# Binding the tail completion protein gp17

How does a helical protein grip a surface where greasy side chains are interspersed with exposed backbone? It must cover the nonpolar groups without stranding polar ones that previously bonded to water. This is the problem posed by our site on gp17, a tail completion protein from the Pseudomonas putida group.

Target sequence: MKYPPIFQVATADPEVLSLLGASPVRLYMFGLAPDKPVGTYAVWQVVRGSPDNFLAGRPDVEAYGLQVDVYAPTAALARAAGHAIEYAIELSARVTGYNGESLETETGLYRYSFEVDWVVQR

Starting binder, a 90-residue miniprotein: RKKKAKKFKDKMMKKLKELLRKGEYKKFLKLSREAFKELKEAAEEDDSDEAEEVLEEFQVFINDVIERMEFEADSEEAEEVINELKKLLQ

Backbone model:
Amino acid sequence: MKYPPIFQVATADPEVLSLLGASPVRLYMFGLAPDKPVGTYAVWQVVRGSPDNFLAGRPDVEAYGLQVDVYAPTAALARAAGHAIEYAIELSARVTGYNGESLETETGLYRYSFEVDWVVQR
Amino acid sequence: RKKKAKKFKDKMMKKLKELLRKGEYKKFLKLSREAFKELKEAAEEDDSDEAEEVLEEFQVFINDVIERMEFEADSEEAEEVINELKKLLQ
Repeated sequence: MKYPPIFQVATADPEVLSLLGASPVRLYMFGLAPDKPVGTYAVWQVVRGSPDNFLAGRPDVEAYGLQVDVYAPTAALARAAGHAIEYAIELSARVTGYNGESLETETGLYRYSFEVDWVVQR
Repeated sequence: RKKKAKKFKDKMMKKLKELLRKGEYKKFLKLSREAFKELKEAAEEDDSDEAEEVLEEFQVFINDVIERMEFEADSEEAEEVINELKKLLQ
């Protein structure tokens, strides 16, 4: 069973590394980010909800719905990192929604959120 | 039941995260094998979509760790663990 290789695909793009760092790369699966990430970082998670996968006759591919949340000290940085991730993964994933931008008042970080369908071969 | 598998997975992922933070790769591999076995058995016995989804979430987590270790790996031990984790997901 193939899995969505978001870390590998995103970190192959130097623009992503320039915005999220390389030591460490601040791209984390949900629940695995450090308690106080420094600077611009992104969190991704599997969200289920692809309704077309229940038809008879299993397809040769699977689709994973992912949500990506970028946090940054400014709205411009959050947007830039979000766009860099989108660009880096666009050959493997399709953006299905933009969930919006917001300011988290408790942390002072700006959030840029989007969703993708990541298609993998079986 | 089904929520039991979810709680088990969440608890195991937290322990596994701590092992990664400490660089305890062989312990990470051992615990991952044990957790995978338990989640796979639960999915087979429960015969439910929820138990299968929990197993998939764990597999996606392990794959993410593999990818991160491949990016960061700088030791023969880490490389050996990567290869064994890949076998686990096969």

All structures here are computer models, and their binding effects are predicted rather than measured. Each variant is compared with the parent, the best design so far, and mutations carry forward only when a variant becomes the parent.

## 1. p.Val60Ala

With p.Val60Ala, the binder is predicted to fall far short of the parent. Val60, on binder helix 3, rests against target Trp44 and Tyr64. The alanine variant yields no reliable bound arrangement, suggesting that valine's two extra methyl groups help seat the helix.

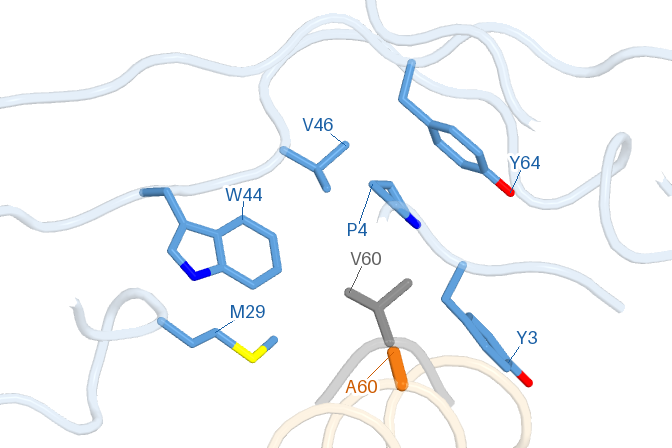
Binder p.Val60Ala near target Trp44 and Tyr64, with the old side chain gray, the new one orange and target residues blue. Here and below, any dashes link polar atoms that lie close in one sampled model; the discussion ignores those that don't recur across predictions.

## 2. p.Lys17Arg + p.Asp64Glu

The complex bearing p.Lys17Arg + p.Asp64Glu is likely looser than the parent's. On helix 1, arginine still touches target Leu32 but loses lysine's hydrogen bond to the Ala33 backbone. Glu64, like aspartate, meets target Met29 and Trp44, while binder Val60 and Glu67 each lose some contacts. Both charges are conserved, so fit may be the problem, though we cannot say at which position.

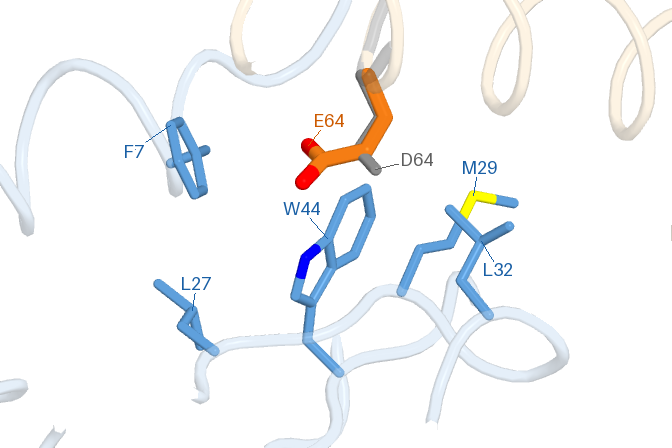
Binder p.Asp64Glu near target Met29 and Trp44.

## 3. p.Phe61Asn + p.Glu67Asp

The pair p.Phe61Asn + p.Glu67Asp leaves predicted affinity about as it is. Asn61 keeps target Met29 but gives up Leu32. The shorter Asp67 loses target Pro5 and the hydrogen bonds to the Phe7 and Gln8 backbone, although it still touches both residues. Apparently these lost interactions contribute little overall.

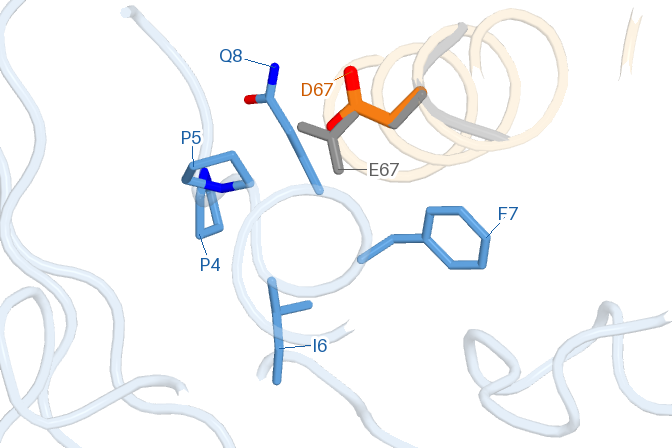
Binder p.Glu67Asp near target Pro5, Phe7 and Gln8.

## 4. p.Lys17Tyr

Once p.Lys17Tyr is in the sequence, affinity is expected to rise. Tyrosine forfeits the bond to the target's Ala33 backbone but lies against both Tyr28 and Leu32. Binder Met13 also gains target Met29 and Leu32, while binder Asp64 leaves Met29. A broad ring plausibly covers this nonpolar patch better than a charged chain does. This variant becomes the parent.

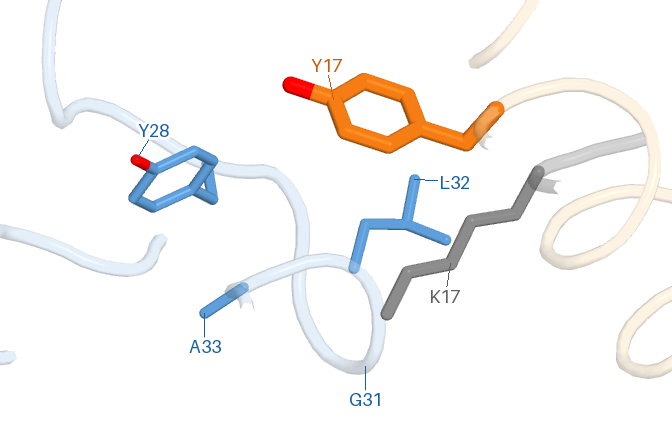
Binder p.Lys17Tyr near target Tyr28, Leu32 and Ala33.

## 5. p.Met13Ala + p.Glu67Ala

For p.Met13Ala + p.Glu67Ala, predicted affinity is diminished versus the parent. Ala13 only grazes target Leu32, where methionine covered both it and Met29. Ala67 retains only target Phe7 and makes no backbone hydrogen bonds. Variant 3 tolerated losing those bonds, which casts suspicion on position 13, but the pair does not isolate it.

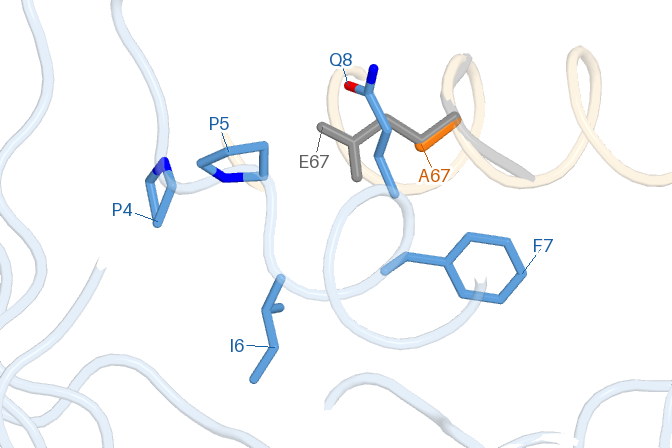
Binder p.Glu67Ala near target Pro5, Phe7 and Gln8.

## 6. p.Glu67Gln

With p.Glu67Gln, the binder should track the parent closely in predicted affinity. Glutamine reproduces glutamate's contacts with target Pro5, Phe7 and Gln8, hydrogen bonds included, and binder Gln59 adds a bond to target Tyr3. The negative charge at 67 seems dispensable.

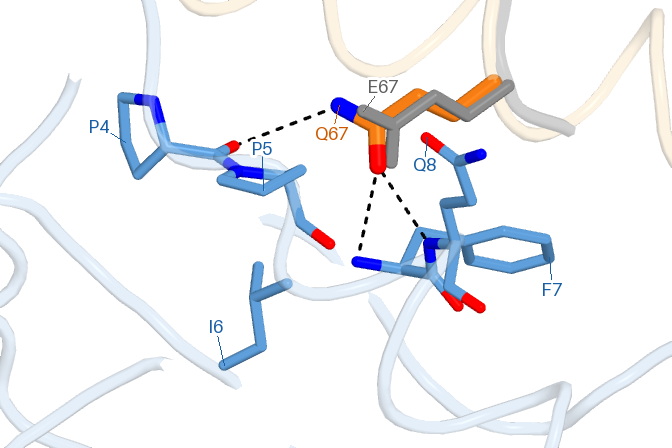
Binder p.Glu67Gln near target Pro5, Phe7 and Gln8.

## 7. p.Leu89Met

The complex bearing p.Leu89Met is likely looser than the parent's. Either residue on helix 4 touches target Tyr3, and binder Gln59 even gains a hydrogen bond to it. The contacts do not explain the loss; perhaps branched leucine fits better than flexible methionine.

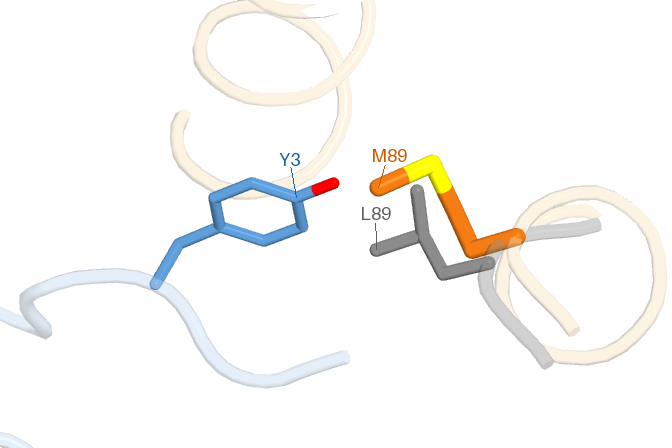
Binder p.Leu89Met beside target Tyr3.

## 8. p.Glu56Ala + p.Phe71Lys

The pair p.Glu56Ala + p.Phe71Lys sharply weakens predicted affinity, and the model cannot place the binder reliably. In the parent, Glu56 hydrogen-bonds to target Tyr64, close to the like-charged Glu62. Phe71 nestles among target Phe7, Thr11, Leu17 and Val25. Putting a charge in that largely nonpolar pocket is probably costly, although the missing Glu56 bond may contribute.

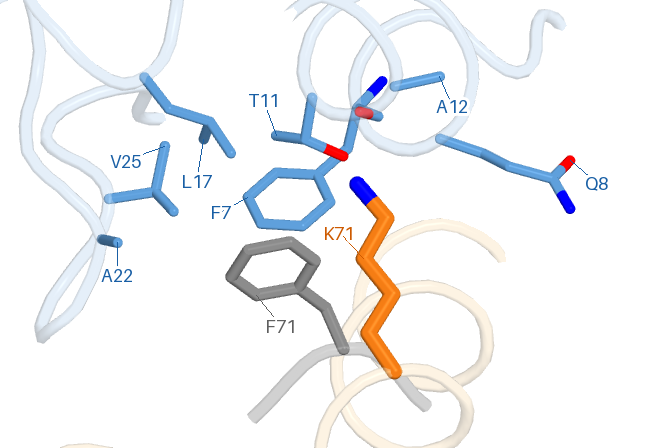
Binder p.Phe71Lys, laid onto the parent's pose, near target Phe7, Thr11, Leu17 and Val25.

## 9. p.Asp64Tyr

Once p.Asp64Tyr is present, affinity is expected to be higher. The parent's aspartate touches only target Trp44. Tyrosine reaches Phe7, Tyr28, Met29, Leu32 and Trp44 and hydrogen-bonds to the target's Leu27 backbone, though binder Met13 loses Leu32. Tyrosine seems to answer both demands of this site, offering a ring for the greasy surface and a hydroxyl for the backbone. This variant becomes the parent.

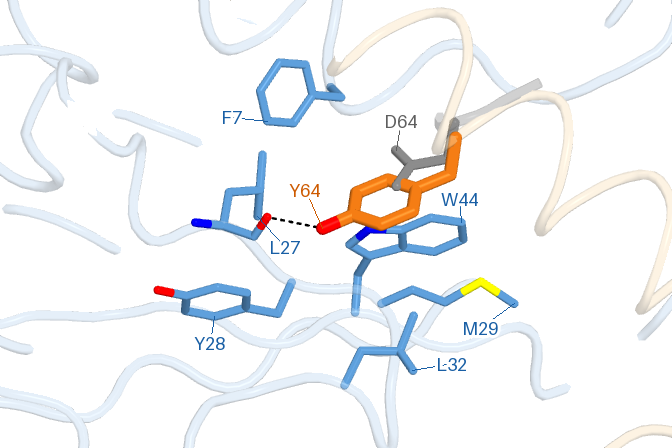
Binder p.Asp64Tyr among target Phe7, Leu27, Tyr28, Met29, Leu32 and Trp44.

## 10. p.Val60Ala

For p.Val60Ala on this parent, predicted affinity is greatly diminished. Alanine touches target Tyr3 instead of Trp44, and binder Glu56 loses its packing and hydrogen bond with target Tyr64. As in variant 1, valine's bulk seems necessary, perhaps also to hold neighboring residues in position.

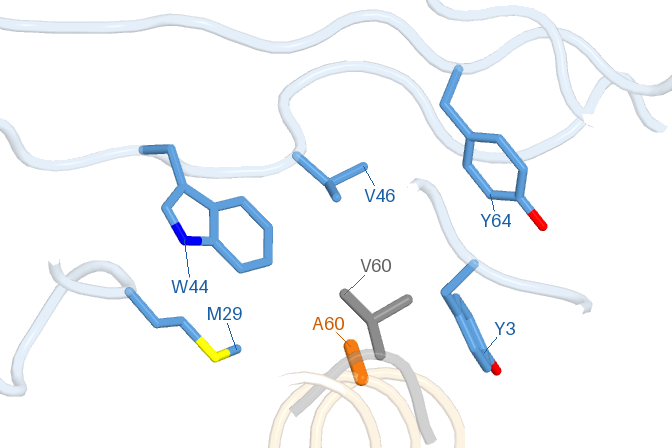
Binder p.Val60Ala near target Tyr3, Trp44 and Tyr64.

## 11. p.Tyr64Glu

With p.Tyr64Glu, the binder is predicted to underperform the parent badly. Glutamate keeps target Phe7 and Trp44 but loses Tyr28, Met29, Leu32 and the Leu27 backbone bond. Like aspartate, it probably covers too little surface while paying to shed water from its charge.

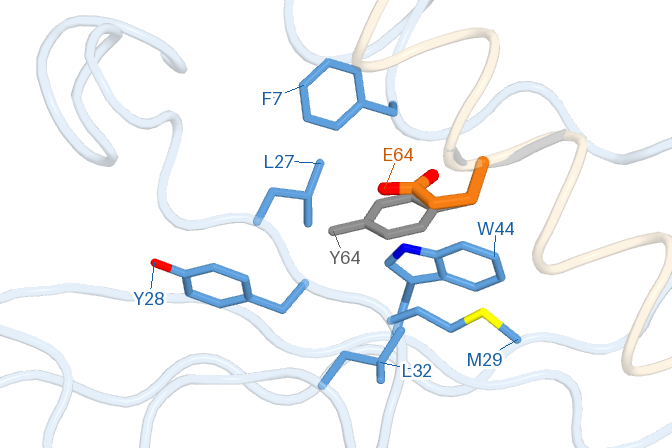
Binder p.Tyr64Glu among target Phe7, Tyr28, Met29 and Trp44.

## 12. p.Glu67Ser

The complex bearing p.Glu67Ser is likely about as tight as the parent's. Serine keeps only target Phe7, dropping Pro5, Gln8 and the backbone bonds, while binder Gln59 gains a bond to target Tyr3. A hydrogen bond that merely replaces one to water may bring little net benefit.

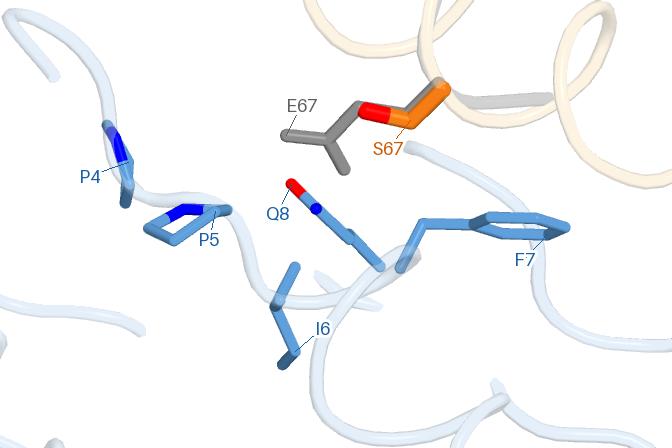
Binder p.Glu67Ser near target Pro5, Phe7 and Gln8.

## 13. p.Glu72Asp

The mutation p.Glu72Asp leaves predicted affinity essentially unchanged. Glutamate hydrogen-bonds to the target's Val25 backbone, whereas the shorter aspartate just brushes Ala22. Binder Glu56 also moves away from target Glu62. The lost bond is either minor or offset by reduced repulsion.

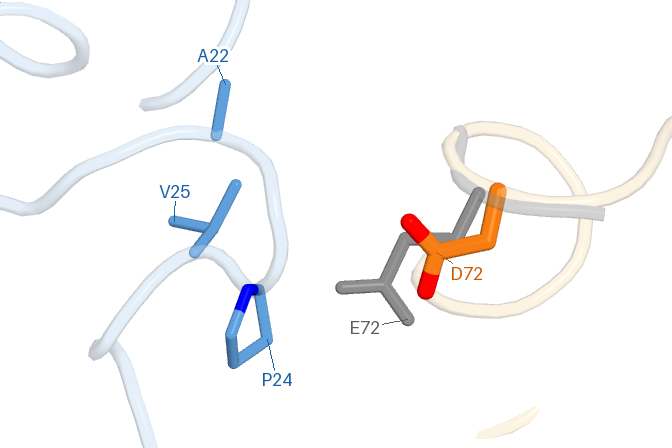
Binder p.Glu72Asp near target Ala22 and Val25.

## 14. p.Glu67Arg

Once p.Glu67Arg is in place, affinity is expected to stay about level. Arginine lies along target Phe7 and Gln8 without glutamate's hydrogen bonds or Pro5 contact, and a few contacts shift elsewhere. Tolerance of a reversed charge suggests that position 67 remains accessible to water.

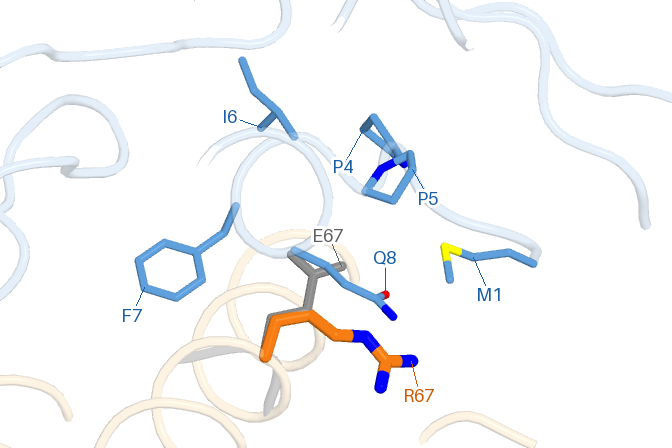
Binder p.Glu67Arg near target Phe7 and Gln8.

## 15. p.Glu57Lys

For p.Glu57Lys, predicted affinity is retained. Glutamate skims target Met29, and lysine skims both Met29 and Val46. Binder Val60 gains target Val46 while Met13 loses target Met29. Neither charged side chain appears to engage this nonpolar surface much.

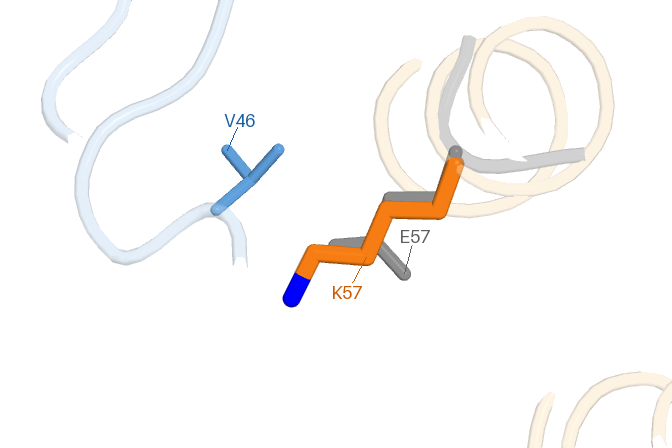
Binder p.Glu57Lys beside target Val46.

## 16. p.Glu57Leu + p.Gln59Ala

With p.Glu57Leu + p.Gln59Ala, the binder is predicted to outbind the parent. Leu57 settles against target Val46, where glutamate made only a glancing contact with Met29. Ala59 keeps target Tyr3, which binder Val60 now also touches, though binder Tyr64 loses target Leu32. Better nonpolar packing is a plausible cause, but neither mutation can take sole credit. Both pass into the new parent.

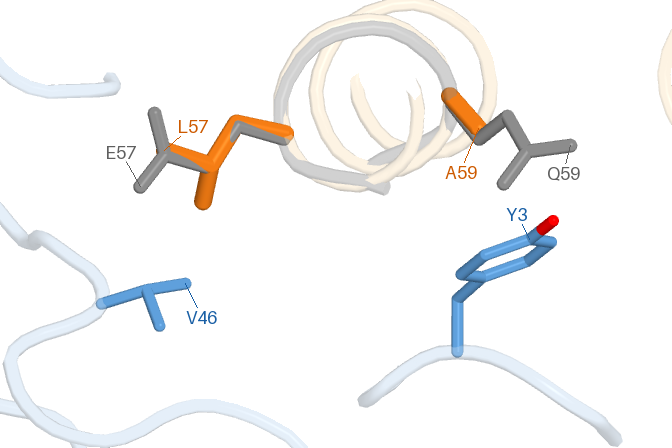
Binder p.Glu57Leu + p.Gln59Ala near target Val46 and Tyr3.

## 17. p.Glu72Ser + p.Leu89Phe

The complex bearing p.Glu72Ser + p.Leu89Phe is likely much looser than the parent's. Ser72 loses the bond to target Val25 and makes no lasting contact. Phe89 still meets target Tyr3, and several contacts appear elsewhere, so the size of the loss is unexplained. Variants 7 and 13 hint that position 89 is the more sensitive.

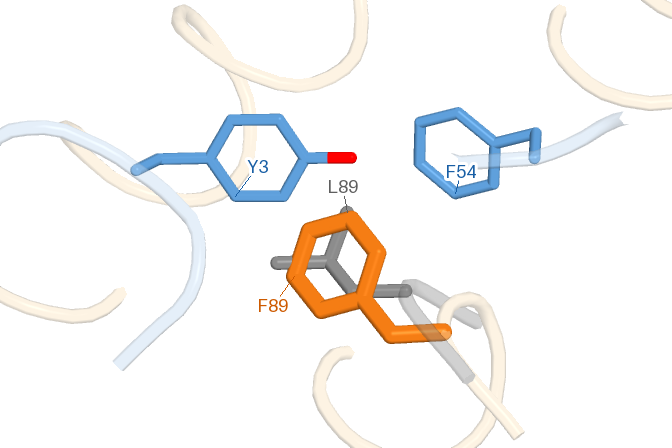
Binder p.Leu89Phe near target Tyr3 and Phe54.

## 18. p.Glu56Asn

The mutation p.Glu56Asn leaves predicted affinity about the same. Asparagine preserves the hydrogen bond to target Tyr64 but no longer packs against it. A neutral polar group seems sufficient here.

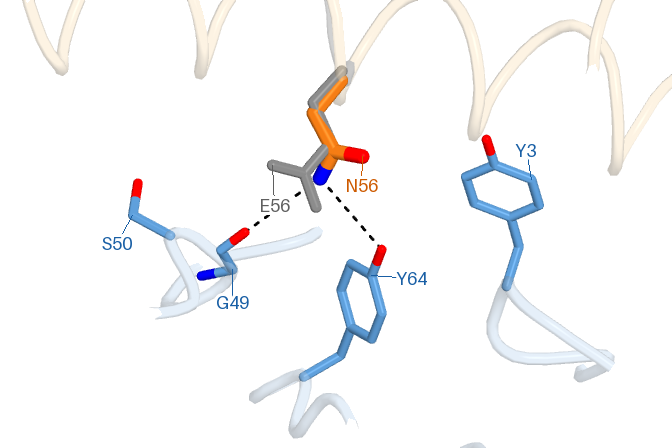
Binder p.Glu56Asn near target Tyr64.

## What this target wants

The best design is variant 16, carrying p.Lys17Tyr + p.Glu57Leu + p.Gln59Ala + p.Asp64Tyr. It is predicted to bind far better than the starting binder, and its interface is modelled with confidence.

Final sequence: RKKKAKKFKDKMMKKLYELLRKGEYKKFLKLSREAFKELKEAAEEDDSDEAEEVLELFAVFINYVIERMEFEADSEEAEEVINELKKLLQ

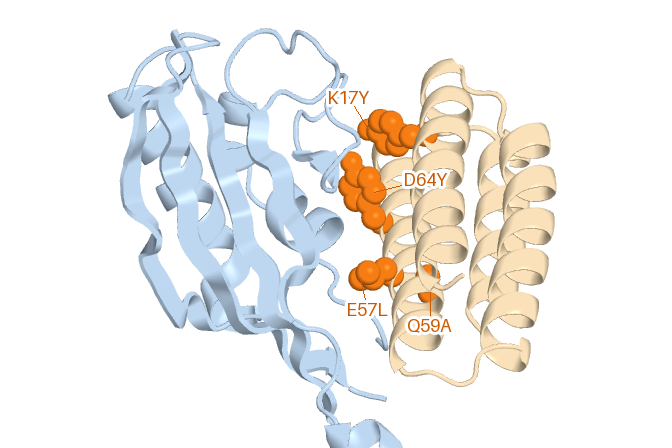
The final complex, with the target pale blue, the binder pale orange and side chains that differ from the start as orange spheres.

The predictions favor a largely nonpolar face on binder helix 3. Val60 covers target Trp44, and Tyr64 spans Phe7, Tyr28, Met29 and Trp44 while bonding to the Leu27 backbone. Tyr17 adds a ring against target Tyr28 and Leu32, Leu89 suits target Tyr3, and Leu57 and Ala59 are favored as a pair. Phe71 and Met13 look worth keeping, though each was changed only alongside another residue. Binder Arg68 bonds to the target backbone, but its importance is untested.

Polar positions allow more freedom: 67 accepts either charge or a neutral polar residue, 56 accepts asparagine, and 72 accepts aspartate. The predictions argue against shrinking Val60, placing an acid at 64, swapping Leu89 for methionine and, less certainly, putting a charge at 71 or a ring at 89.